User: What is the target, and where does the binder sit?

Target: MNNVNIIESFKRYLKKRGLKWTWQREAIVSLFFAKDVHVSTEELYYEIRKESPKVGYSTVYRTLRLLVEAGLALESRFGDGVVLFEQSHKGKHHDHLICLKCGKIIEFENPKIEEMQKEIAAAKGFQMESHKLEIYGYCRECRE

Starting binder: SGKKNSNGFTNEERLRLYIDALQEDLAKLQRQFDRLESGAPFSFSDMAETIQLIKDMIRLIQEAVELIRKERQ

Computed backbone of the complex, before any changes:
Amino acid sequence: MNNVNIIESFKRYLKKRGLKWTWQREAIVSLFFAKDVHVSTEELYYEIRKESPKVGYSTVYRTLRLLVEAGLALESRFGDGVVLFEQSHKGKHHDHLICLKCGKIIEFENPKIEEMQKEIAAAKGFQMESHKLEIYGYCRECRE
Amino acid sequence: SGKKNSNGFTNEERLRLYIDALQEDLAKLQRQFDRLESGAPFSFSDMAETIQLIKDMIRLIQEAVELIRKERQ
């Protein structure tokens, strides 16, 4: 799904919810979907203000929440309480290795793990809608 | 504390952002009240936006409480 189709999908979601398509939401959504990696609310907030200094933190927070609710973004909460958002791409899903000492996040994707998760869900009678996998440990610089 | 989280911000910086955001949201809520009181048109969309604003304020308060709890541990 390209950015035009994604923006139209979000606009349809807002209309369904009775919410307005505002210039603030447009600016935030455009910047978010231009990024290929995860971003925190704080990171997106400080970046958007470089061009649109009147956009408030709560507007950024609120728009990201709406993107998650619309199925257009995925959120992950990490051990330090930081929430990261990433695009919900077609077929693309990133799992995370998280360093407990320095907080480094290494993204990975492995189709064999995806297959095993589907098999387990099916064997238990689950209809799997989504999943997330986080592996906690120590990165190369932090291990002894 | 002064220790940066994985996103490069301290818990104090994050808490300041939450408080400032809540103050902005309260001002928005006051403006919606003033519109209603003055008899200005108030649509279904205006009500939906107001409800969403309140929900997000509650979530920001919850996040602020969690930050404070983590600092006290």

Reply: It is a bacterial ferric uptake regulation protein. The site runs from a basic patch around its Arg17 and Lys20, across the helix bearing Tyr57 and Arg62, to the region of Glu42 and Val82. The binder covers it with two helices and a leading loop. All structures and outcomes here are computed, not measured. Each trial makes a substitution in the template, the best binder so far.

User: Is L17I likely to strengthen binding?

Reply: No, it probably weakens it. Leu17, in the binder's first helix, rests against the target's Tyr45 and Tyr57. Isoleucine keeps only Tyr57, suggesting that leucine's shape spans these rings better.

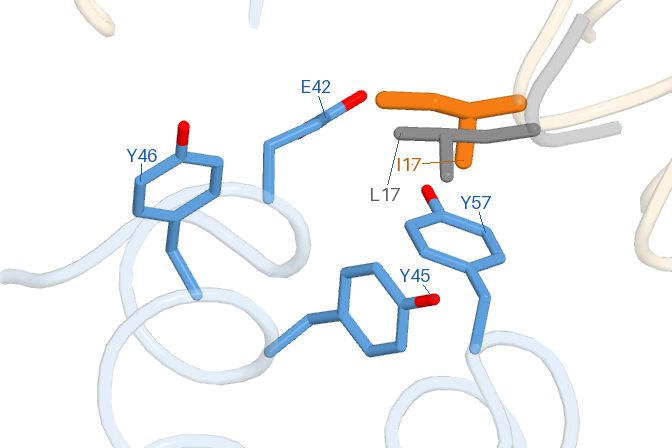
L17I near the target's Tyr45 and Tyr57, with the old side chain gray, the new one orange and target residues blue. Only one of the repeated predictions is pictured each time, with dashes for its possible hydrogen bonds; some don't hold up in repeat predictions, and the text doesn't count them.

User: Is E63M, in the second helix, an upgrade?

Reply: No, a predicted downgrade. Glu63 forms a salt bridge with the target's Arg77. Methionine gives that up to lie against the target's Tyr61, apparently a poor exchange.

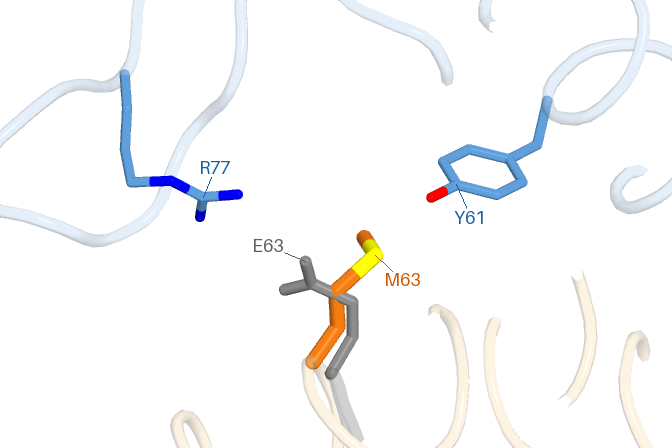
E63M with the target's Tyr61 and Arg77.

User: A21V: keep or toss?

Reply: Toss; predicted binding worsens sharply. Both residues touch the target's Tyr57 and Ser58 from the first helix, so the contacts alone don't explain it. Valine may be too bulky for so close an approach.

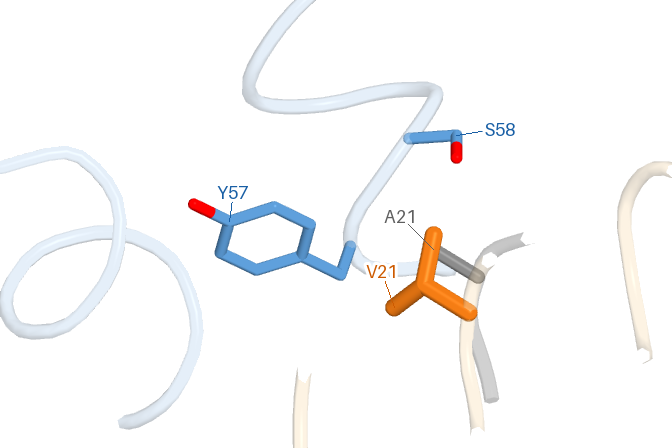
A21V with the target's Tyr57 and Ser58.

User: Is S45A likely to help?

Reply: No, it probably hurts. Ser45, in the second helix, hydrogen-bonds to the backbone of the target's Gly18. Alanine lacks the hydroxyl, and its contact with the target's Lys20 seems not to compensate.

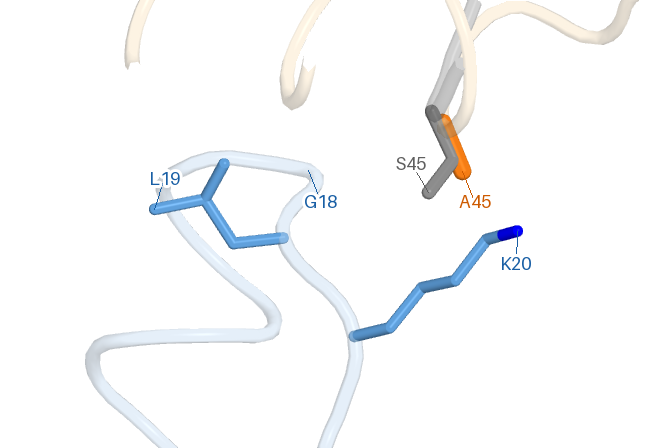
S45A with the target's Gly18, Leu19 and Lys20.

User: Would E63W be an upgrade?

Reply: No, a computed downgrade. Like methionine, tryptophan meets the target's Tyr61 and forfeits the Arg77 salt bridge. A larger nonpolar surface appears no replacement for the charge.

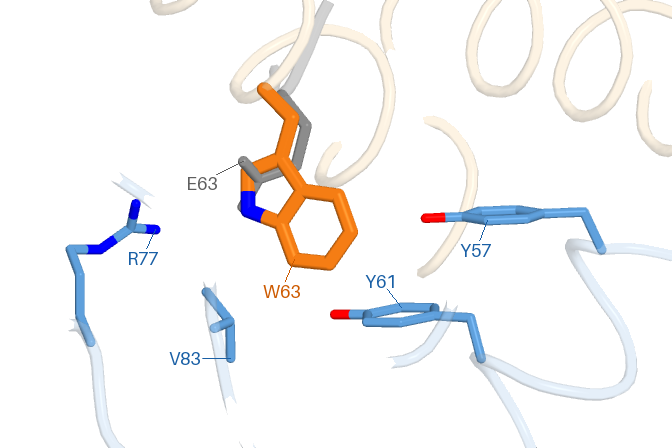
E63W with the target's Tyr57, Tyr61 and Arg77.

User: Keep or toss F9R, in the leading loop?

Reply: Toss; modelled binding worsens. Arginine touches the target's Glu42 and Tyr46, as Phe9 does, but forms no salt bridge, and the binder's Asn7 loses its hydrogen bond to Glu42. A flat ring may fit this surface better.

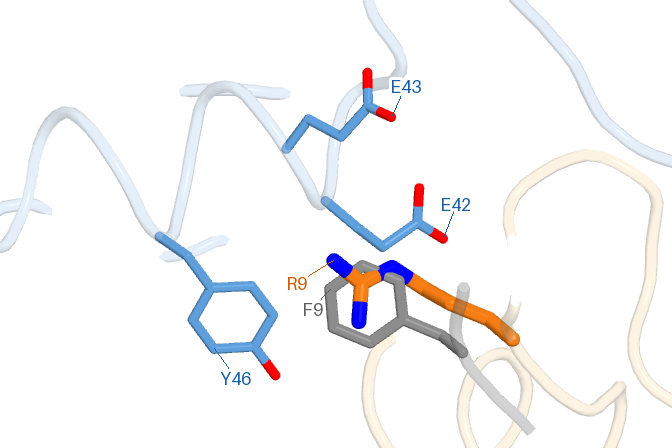
F9R with the target's Glu42, Glu43 and Tyr46.

User: Is D25G likely to strengthen binding?

Reply: No, it is probably neutral, so the template stays. Asp25, in the first helix, hydrogen-bonds to the target's Ser58 and pairs with its Arg62. Glycine does neither, but the binder's Glu49 and Leu53 pick up Arg62, perhaps covering the loss.

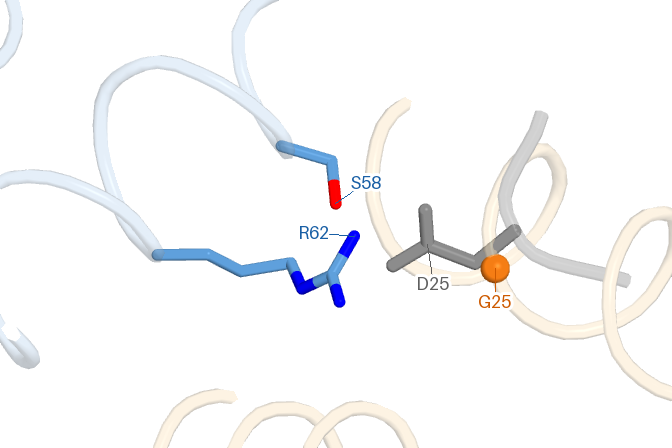
D25G with the target's Ser58 and Arg62.

User: Is F9G an upgrade?

Reply: No, the predictions make it a downgrade. Phe9's contacts with the target's Glu42 and Tyr46 vanish, and the binder's Asn7 lets go of Glu42 and Val82. The ring plausibly steadies the loop.

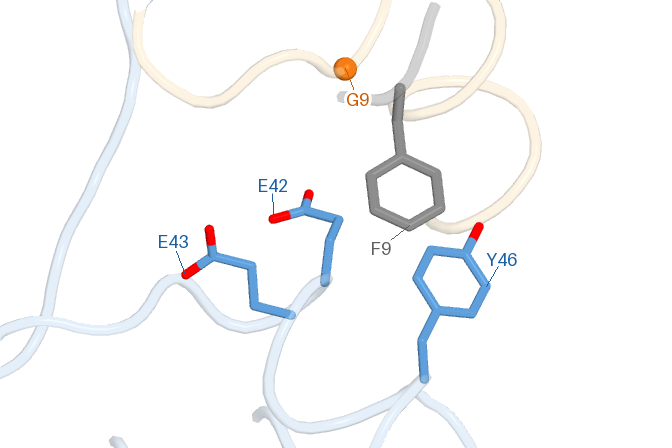
F9G with the target's Glu42, Glu43 and Tyr46.

User: D25S: keep or toss?

Reply: Either; predicted binding is about the same, and the template retains Asp25. Serine swaps the salt bridge with the target's Arg62 for a hydrogen bond, while the binder's Glu24 takes over Ser58. Again, neighbors seem able to fill in.

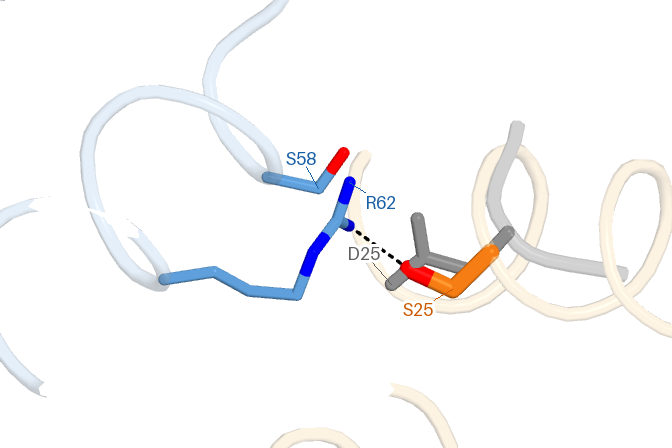
D25S with the target's Ser58 and Arg62.

User: Is N7D likely to tighten binding?

Reply: Yes, likely, and it enters the template. Asn7 hydrogen-bonds to the target's Glu42. Aspartate bonds to Ser40 instead, still touches Val82, and reaches Glu43, as the binder's Phe9 now does too. This seating of the loop seems to outweigh the like charge of Glu42 nearby and a lost bond from the binder's Arg14 to the target's Gly81 backbone.

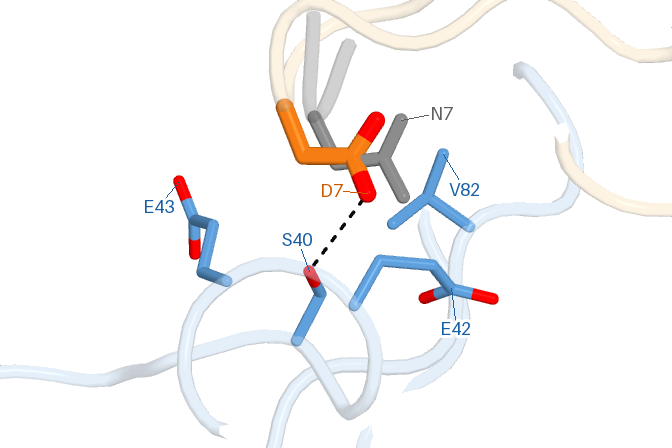
N7D with the target's Ser40, Glu42, Glu43 and Val82.

User: Is D20Q an upgrade?

Reply: No, more of a predicted sidegrade, and it isn't adopted. Asp20, in the first helix, has no lasting contact with the target. Glutamine reaches the target's Tyr45 with a hydrogen bond, which may be worth little more than bonding to water.

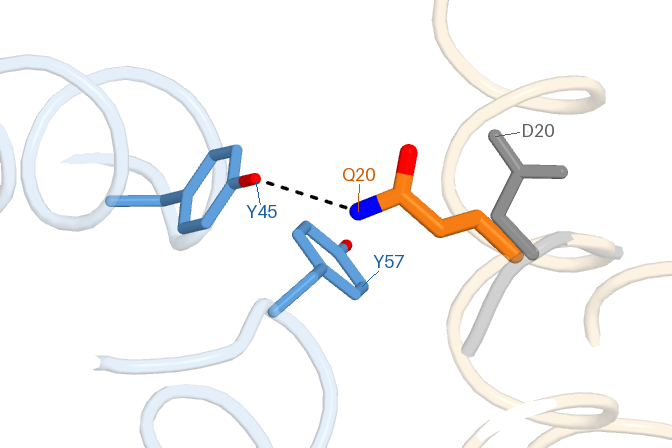
D20Q with the target's Tyr45 and Tyr57, the old binder laid onto the new pose.

User: Keep or toss R14Q?

Reply: Toss; computed binding falls steeply. Arg14, in the first helix, forms a salt bridge with the target's Glu42. Glutamine hydrogen-bonds to Glu42 and Tyr57, but the binder's Asp7 and Phe9 slip off Glu43. The positive charge probably matters where Asp7 sits so near the target's acids.

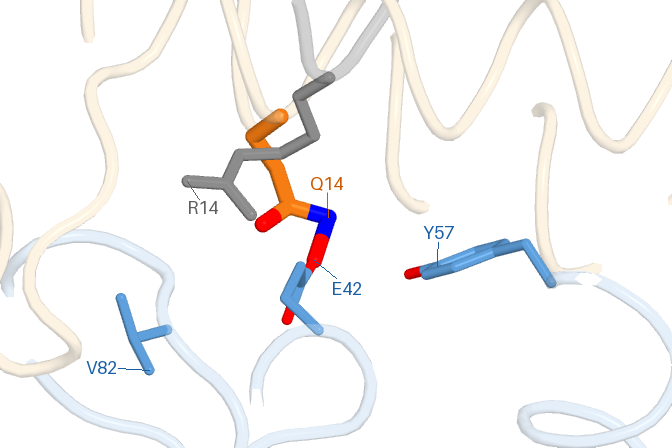
R14Q with the target's Glu42, Tyr57 and Val82.

User: Is L53I likely to strengthen binding?

Reply: Yes, likely, so it joins N7D in the template. Both side chains lie against the target's Arg62 from the second helix, but the binder's Asp56 now forms a salt bridge with that arginine. Isoleucine's shape may position Arg62 better for the pairing.

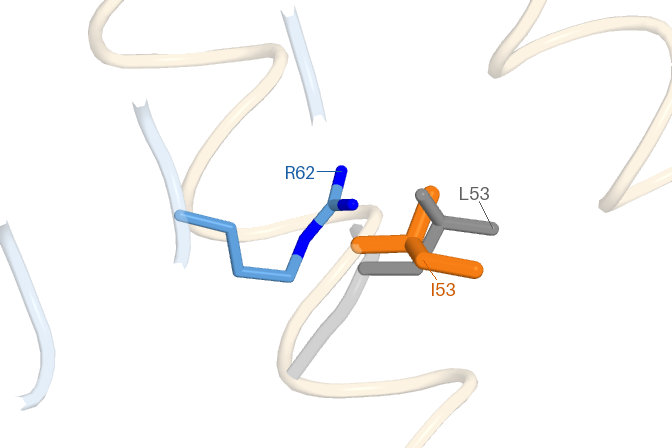
L53I with the target's Arg62.

User: Is K70R an upgrade?

Reply: No, a sidegrade in the model, so Lys70 stays. Late in the second helix, it only grazes the target's Asp80 and Gly81. Arginine settles against Gly81 and hydrogen-bonds to the Gly79 backbone, but these edge contacts apparently add little.

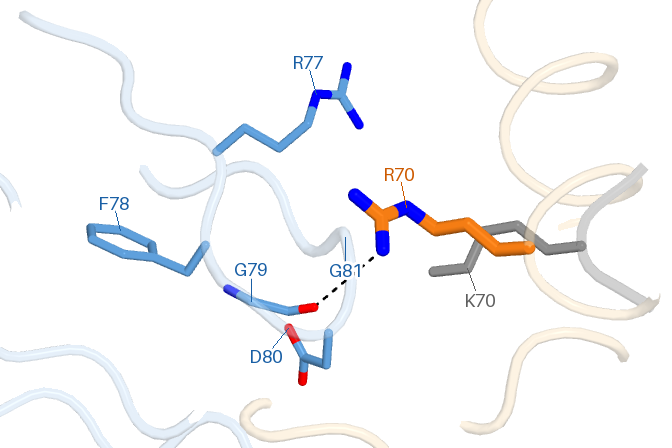
K70R with the target's Arg77 through Gly81.

User: D7S: keep or toss?

Reply: Toss; binding is expected to weaken. Serine merely brushes the target's Ser40 and Glu43, losing Asp7's hydrogen bond to Ser40 and its contact with Val82. It looks too short to seat the loop.

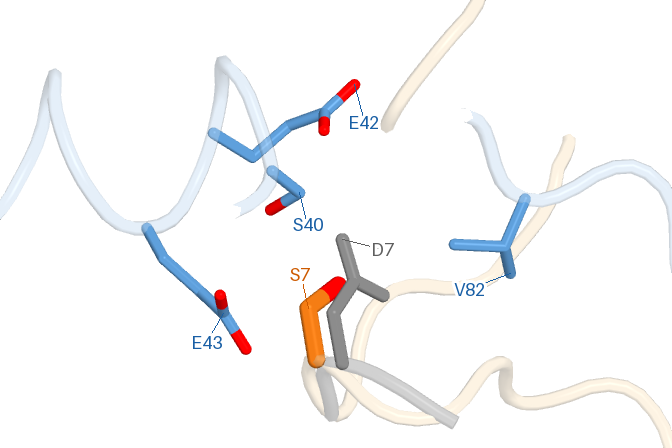
D7S with the target's Ser40, Glu42, Glu43 and Val82.

User: Is D25T likely to improve binding?

Reply: No, it probably weakens it greatly. Threonine loses Asp25's bonds to the target's Ser58 and Arg62. The binder's second helix suffers too, losing contacts from Glu49 to the Lys20 backbone, Gln52 to Leu66, and Ile53 to Arg62. Since glycine and serine are tolerated, albeit on an earlier template, threonine's branching is a likelier cause than the missing charge.

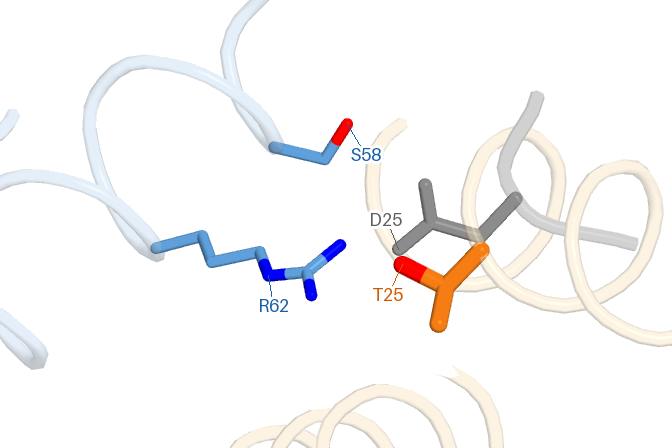
D25T with the target's Ser58 and Arg62.

User: Is E63F an upgrade?

Reply: No, a predicted downgrade. Phenylalanine nestles against the target's Tyr61 and Val83, and the binder's Glu66 takes over the salt bridge to Arg77, yet this falls short. With methionine and tryptophan, it suggests that the acid serves best at position 63 itself.

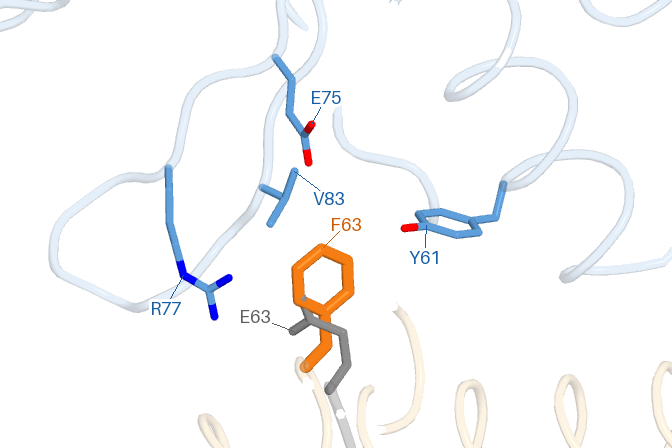
E63F with the target's Tyr61, Glu75, Arg77 and Val83.

User: Keep or toss D7E?

Reply: Toss; modelled binding worsens. Glutamate gives up the target's Ser40 and Val82, touching Leu84 and lying near the like-charged Glu43. The binder's Asn5 and Ser6 also release the target's Asp80. The charge is unchanged, so the extra length probably displaces the loop.

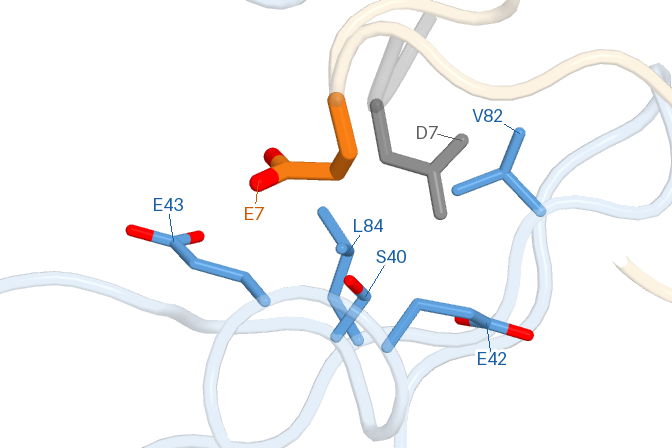
D7E with the target's Ser40, Glu43, Val82 and Leu84.

User: Which design comes out best?

Reply: The one carrying N7D and L53I. It has a confidently modelled interface and is predicted to bind far better than the start.

Final binder: SGKKNSDGFTNEERLRLYIDALQEDLAKLQRQFDRLESGAPFSFSDMAETIQIIKDMIRLIQEAVELIRKERQ

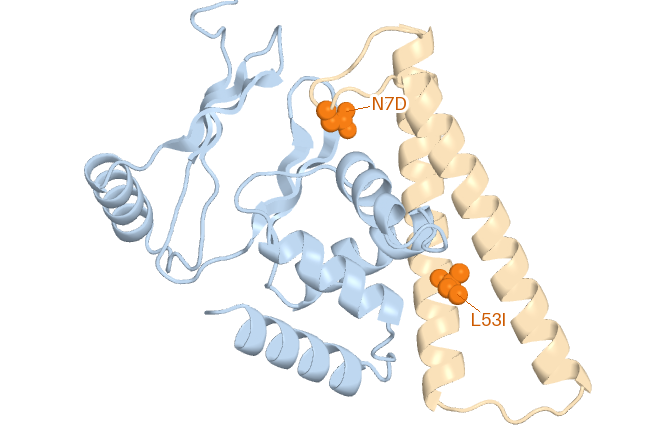
The whole final complex, target pale blue and binder pale orange, with the N7D and L53I side chains as orange spheres.

User: So what does this target want from a binder?

Reply: The predictions favor charged partners at both ends of one stretch of the site: binder Arg14 for the target's Glu42, and Glu63 for its Arg77. In the loop they favor aspartate at 7, sized to bond with the target's Ser40, and a ring at 9 against its Tyr46. Along the helices they prefer leucine at 17 for the target's tyrosines, a small alanine at 21, a serine hydroxyl at 45 for the Gly18 backbone, and isoleucine at 53, with Asp56 pairing with the target's Arg62.

Binder positions 20 and 70 look tolerant, and 25 accepts aspartate, glycine or serine. The predictions argue against side chains that branch near the backbone at 17, 21 or 25, although that shape suits 53. They also disfavor shortening or lengthening Asp7, neutralizing Arg14, and trading Glu63's salt bridge for nonpolar bulk.